The binder we started from was a 63-residue minibinder, and its target was the [ribosomal protein bS18]-alanine N-acetyltransferase from Clostridia.

Target sequence: MPDVQIRALTEADVPAVHEIERLCFPMPWSEASILHDLTENPAARWLTLLEDGRLAAYAGMWLIIDEAHVTNVAVHPDFRRRGYGERILRALMDLARDTCMGLITLEVRRSNEAAQALYHKAGFLDVGYRKRYYEDNKEDALIMYCQL

Starting design: NPELRRLNEENEEFMVEINKRIAEARRKGDTAALEEARREIEQKKREFLAALAEHGPPPPRQQ

Predicted starting complex, target first:
Amino acid sequence: MPDVQIRALTEADVPAVHEIERLCFPMPWSEASILHDLTENPAARWLTLLEDGRLAAYAGMWLIIDEAHVTNVAVHPDFRRRGYGERILRALMDLARDTCMGLITLEVRRSNEAAQALYHKAGFLDVGYRKRYYEDNKEDALIMYCQL
Amino acid sequence: NPELRRLNEENEEFMVEINKRIAEARRKGDTAALEEARREIEQKKREFLAALAEHGPPPPRQQ
């Protein structure tokens, strides 16, 4: 069985996180933006999941007063279908609880059925839409939230 | 970023104080005080989100 570790993201992780960003998303954050959020944003919390020391997934959120806003959840394509998306998401939710957030919320593409199923399984509910939210294709976002 | 750190520290202190005010308002059944506290929380959220937008790149909209 592989060794799986979840821990806080560090500056040394940023190049690997950027690689996953480029592999997974049409509008990835730059390496500089990731580093800035990690080191200069006191609201930001980032977790990473490593399999045998290899960075397989990461997740981030912003702690805004009494609400956590998920900024990203991503799994390296080579590590998919191992339950790592759910594991990192639940760890992020535990961190939000431990920092006294009353709810956690996110936006997700209406076409991203796999992510929506993951969030529903974790207890998120659909609460609205943002029209033409995604700049690359003008797709609407589904807004989801979960009480913590 | 020193402005974000300052705002974050202010928000932590704000939450301690606003929760005390909410608890007192609930004990007294003071619905006006509860509504005022809710408005102040929403204003603080808007202010902090604006500061994040000004002092860092917006998060990518990817998932």

The binder laid two helices against the target's P42, W62 and the stretch from I64 to E67. Its proline-rich tail ran past target W29 and on toward Y119, Y133 and Y134. The structures, and every shift in binding described here, came from computation and not from experiment.

## Candidate 1: P60->R

We began in the tail, where binder P60 rested on target W29. With P60->R, predicted binding was essentially unchanged. The arginine kept W29, reached target W62, T71 and N72, and formed a salt bridge with E21. But binder P59 and Q62 lost contacts, which may have cancelled the benefit.

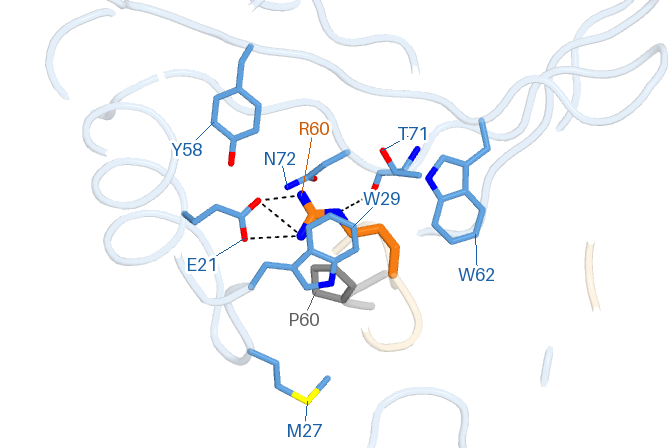
P60->R near target E21, W29, W62, T71 and N72, with the old side chain gray, the new one orange and target residues blue. Here and below, any dashes link polar atoms that lie close in one sampled model; the text follows the consensus of the predictions, so the two can differ.

## Candidate 2: R61->L

Next door, binder R61 lay against target Y133 and Y134 and hydrogen-bonded to the Y133 backbone. R61->L weakened the modelled interaction, and no reliable pose emerged. A leucine side chain cannot donate that hydrogen bond, so the tail probably lost an anchor.

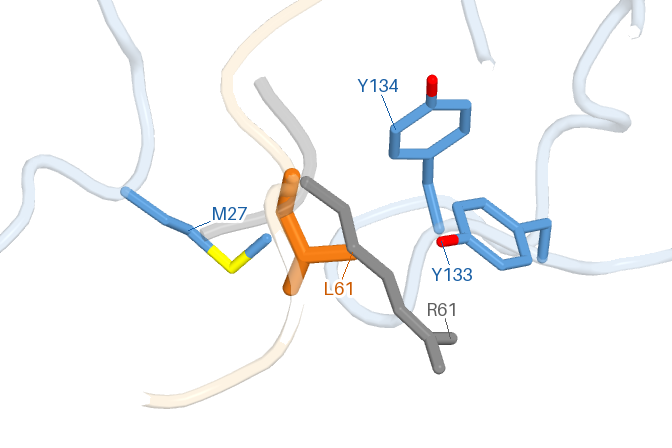
R61->L beside target M27, Y133 and Y134.

## Candidate 3: Q62->R

Binder Q62 touched target F25 and N72. The mutation Q62->R brought a predicted gain, making this the best design so far. The arginine kept both neighbors, added target P28 and W29, paired with E21 and hydrogen-bonded to the T71 backbone, while the binder's prolines shifted their contacts. Its long stem and charged tip seemed to suit a site both aromatic and acidic.

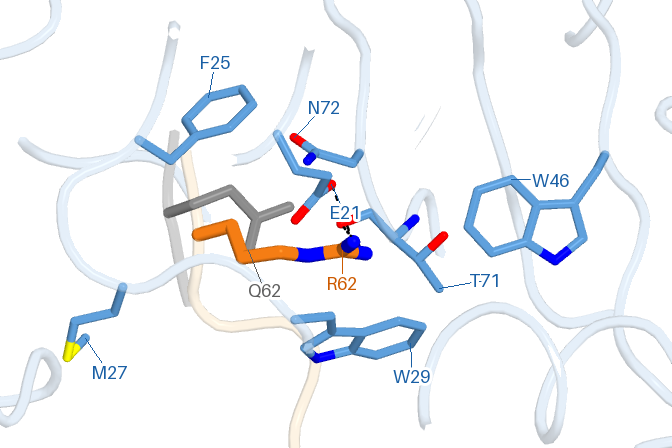
Q62->R among target E21, F25, W29, T71 and N72.

## Candidate 4: R5->Y, L49->A, L52->M

In the binder's helices, R5 grazed target P42, L49 sat on I64, and L52 sat on W62. Together, R5->Y, L49->A and L52->M gave a predicted loss. The tyrosine met target E40 and P42, and the methionine met N41 and W62, but the alanine made no lasting contact and binder K45 left I64. Poorer coverage of I64 was a plausible cause, though no single mutation could be blamed.

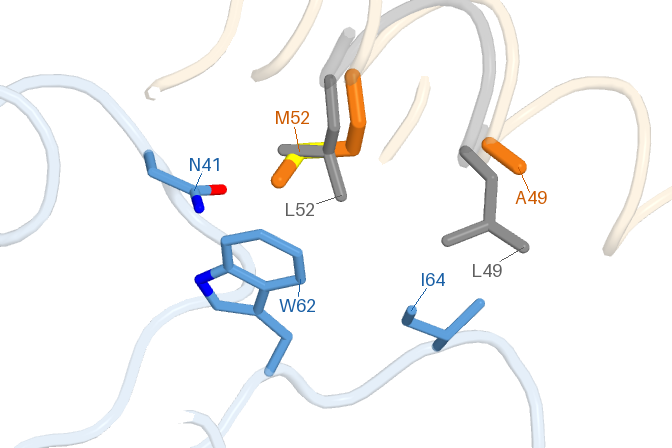
L52->M and L49->A near target N41, W62 and I64.

## Candidate 5: K45->W, F48->E, R62->E

This candidate combined K45->W, F48->E and R62->E. Binder K45 had covered target I64 and I65 and formed salt bridges with D66 and E67, F48 had touched A43 and I64, and R62 had paired with E21. The modelled interaction became far weaker, with no trustworthy pose. Removing positive charges and adding negative ones near acidic target residues probably hurt, although the individual effects were inseparable.

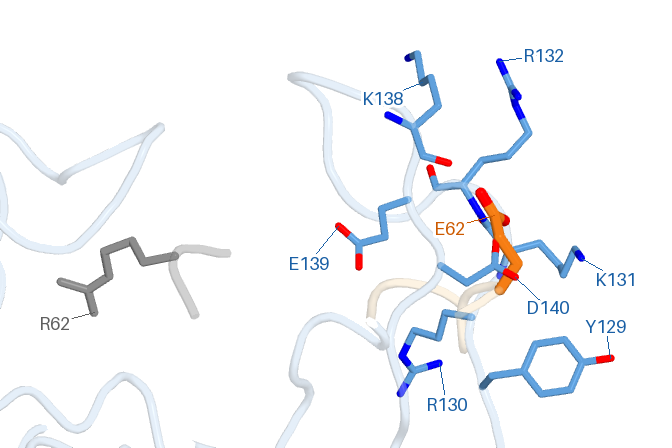
R62->E, with the variant laid onto the earlier design's pose, near target Y129 to R132 and K138 to D140.

## Candidate 6: N11->W

On the first helix, binder N11 leaned against target I65. N11->W produced a large predicted loss, and the binder could not be placed with confidence. Tryptophan might seem a natural partner for isoleucine, but there was perhaps no room for so large a ring.

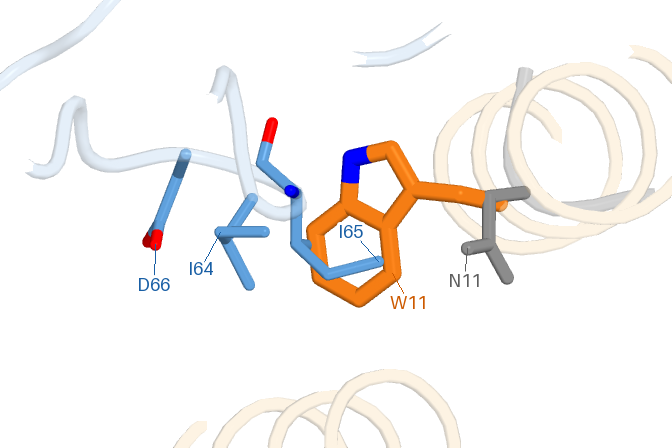
N11->W, with the variant laid onto the earlier design's pose, beside target I64, I65 and D66.

## Candidate 7: R5->K

Binder R5 only brushed target P42. Making the mutation R5->K left the modelled interaction about where it was. Lysine brushed P42 too, as one might expect when a long, positive side chain replaces another at the rim.

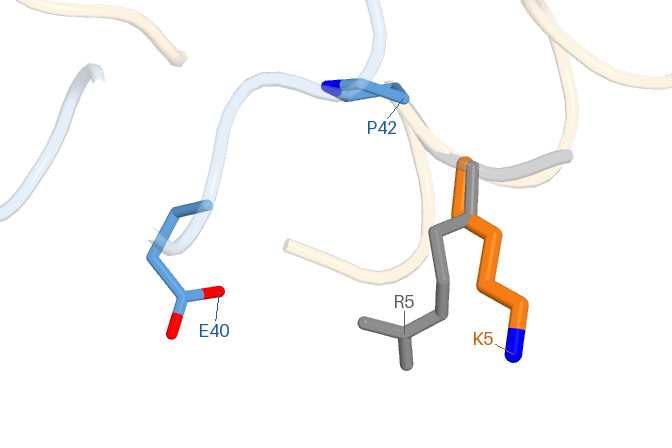
R5->K near target E40 and P42.

## Candidate 8: G56->S

Just after the second helix, binder G56 made faint contact with target H36. For G56->S, the prediction was a loss. Serine barely reached H36 and N41, binder H55 lost its backbone hydrogen bond to H36, and binder P57 slipped off target D37 and W62, although later prolines gained contacts. Glycine may have permitted a turn that serine made less comfortable.

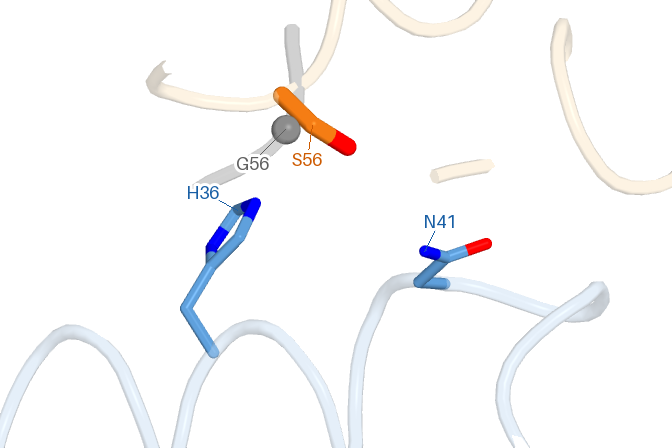
G56->S near target H36 and N41.

## Candidate 9: R62->K

Back in the tail, binder R62 lay among target F25, P28 and W29, bonding with E21 and the T71 backbone. R62->K made the modelled interaction weaker. The lysine abandoned that site and merely skimmed target R109 and Y134. Charge alone was apparently insufficient; arginine's flat tip can offer hydrogen bonds in several directions.

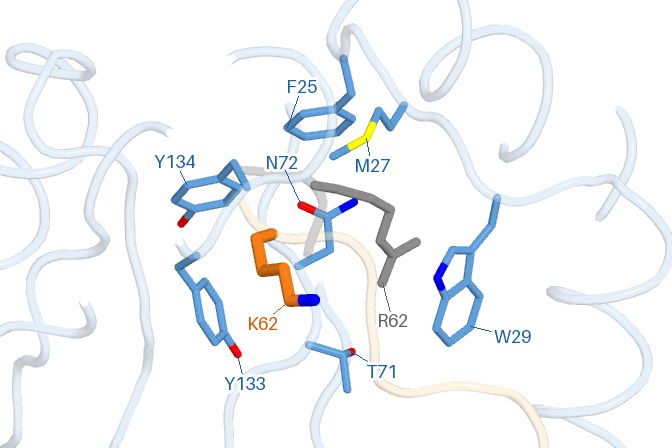
R62->K with target F25, W29, T71, N72 and Y134.

## Candidate 10: F48->I, L52->F, H55->Q

Along the binder's second helix, F48 touched target A43 and I64, L52 touched W62, and the H55 backbone bonded to H36. The combination of F48->I, L52->F and H55->Q caused a steep predicted loss and left no dependable pose. The reshaped helix face may have fitted poorly, but any of these mutations could have been responsible.

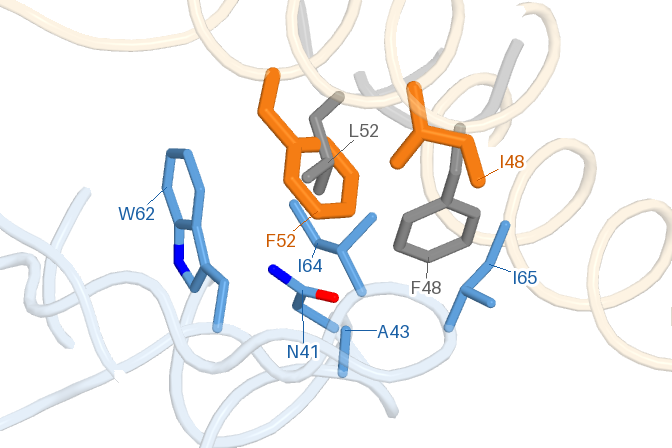
L52->F and F48->I near target N41, A43, W62, I64 and I65.

## Candidate 11: H55->L

Here H55->L was tried alone, at the binder position whose backbone hydrogen-bonded to target H36. The modelled interaction weakened sharply. Leucine scarcely met H36, and binder P57 and P58 lost contacts with target W29, D37 and S33. Since the original bond came from the backbone, histidine presumably helped indirectly, by positioning the helix end and the tail.

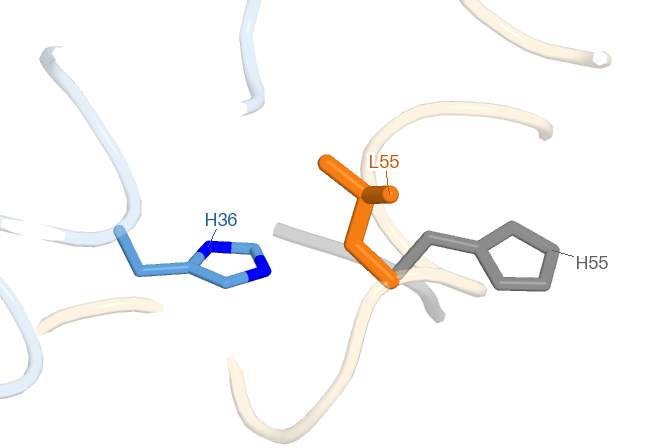
H55->L beside target H36.

## Candidate 12: L49->K

Binder L49 rested on target I64. L49->K yielded neither a clear predicted gain nor a loss. The lysine still covered I64 and added a salt bridge with target E67. Its stem probably stood in for leucine, while the cost of shedding water may have offset the new charge pair.

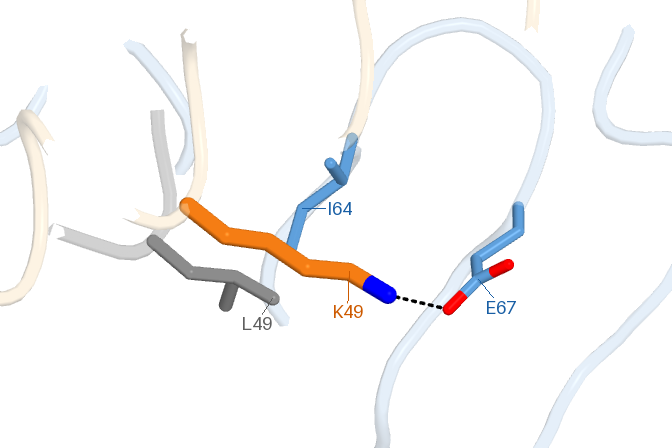
L49->K beside target I64 and E67.

## Candidate 13: L4->F

Near the binder's N-terminus, L4 sat against target P42. A predicted loss followed the mutation L4->F. The ring touched target N41 as well as P42, so the contacts did not explain the result.

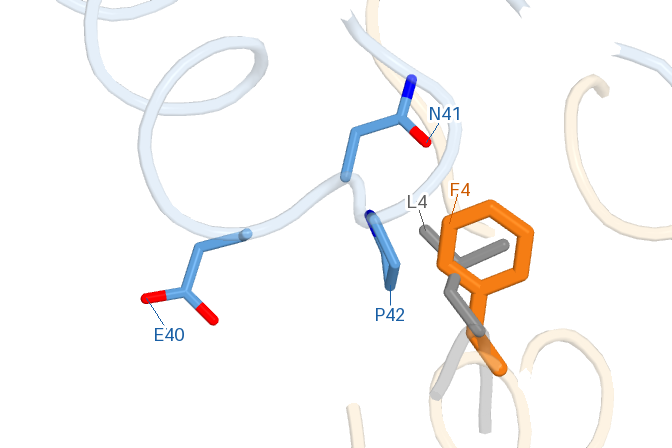
L4->F near target E40, N41 and P42.

## Candidate 14: R62->S

The mutation R62->S replaced the binder arginine that linked target E21, F25, W29 and T71. In the model, the interaction grew weaker. The tail rearranged, with the serine hydrogen-bonding to the target's E107 backbone and its own backbone bonding to Y134. These bonds apparently could not make up for the vacated arginine site.

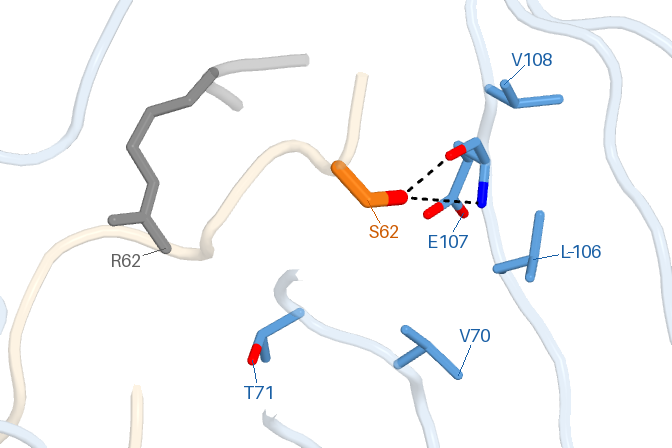
R62->S, with the old binder laid onto the new pose, near target V70, T71 and L106 to V108.

## Candidate 15: F48->Q

Binder F48 lay against target A43 and I64. With F48->Q came a large predicted gain, and this became the best design so far. Glutamine kept the I64 contact and hydrogen-bonded to the backbone of target L63 and I65, while binder L4 and L49 picked up target N41 and H69. The patch looked greasy, but the edge of that strand offered polar backbone groups, which an amide could satisfy and a phenyl ring could not. That likely explained the gain.

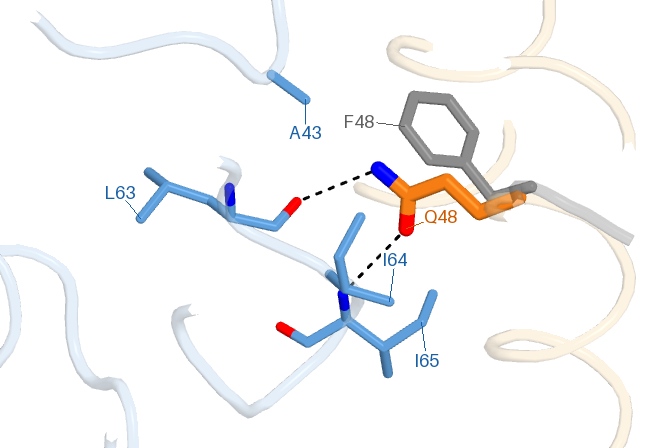
F48->Q beside target A43, L63, I64 and I65.

## Candidate 16: N1->S, N19->R, I41->M

The binder's N1 bonded through its backbone to target E40, N19 had no stable partner, and I41 hardly reached I65 and D66. Introducing N1->S, N19->R and I41->M strengthened the modelled interaction, and all were kept. Serine preserved the E40 bond, arginine hydrogen-bonded to the target's C100 backbone, and methionine settled onto I65 and D66. Longer reach may have helped, even with binder E42 close to the like-charged target E67, but the credit could not be divided.

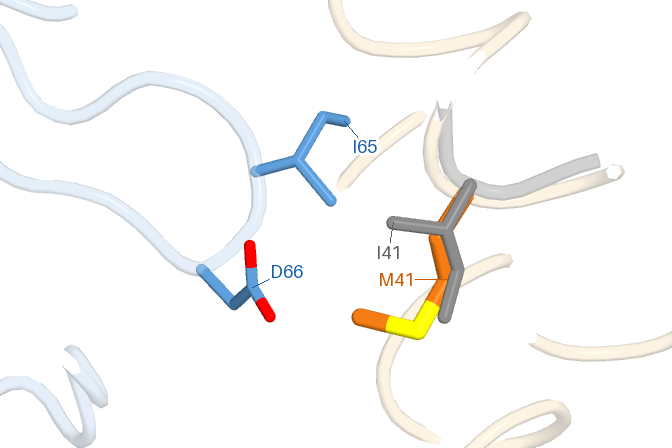
I41->M beside target I65 and D66.

## What this target wants

The best design overall was candidate 16, which carried Q62->R, F48->Q, N1->S, N19->R and I41->M. It had a confidently modelled interface and a large predicted gain over the start.

Final design: SPELRRLNEENEEFMVEIRKRIAEARRKGDTAALEEARREMEQKKREQLAALAEHGPPPPRRQ

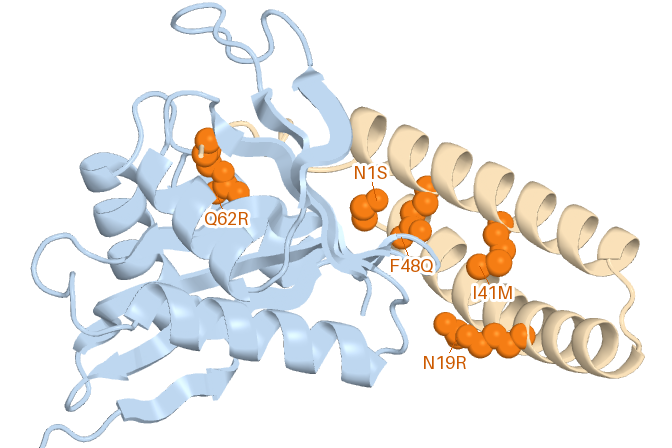
The whole final complex, with the target pale blue, the binder pale orange and side chains that differ from the start as orange spheres.

On the binder's helices, the predictions favored glutamine at 48, where it could bond to the backbone of target L63 and I65. Around it, binder N11, M15, M41, K44 and K45 covered target I65, with K45 also pairing with D66 and E67, while L52 rested on target W62. Binder position 49 accepted either leucine or lysine against target I64, and position 5 accepted arginine or lysine.

In the binder's tail, they favored arginine at 61, against target Y133 and Y134, and arginine at 62, reaching E21 and the T71 backbone past F25 and W29. They also favored keeping binder H55 and G56, which seemed to guide the prolines onto the target.

The predictions argued against bulky rings at binder positions 4 and 11, leucine at 55 or 61, serine at 56, and lysine or serine at 62. More tentatively, they discouraged negative charge facing the target's acidic patches. Added contacts alone did not ensure a predicted gain; the clearest gains came from polar side chains that kept their packing while also hydrogen-bonding to the target's backbone.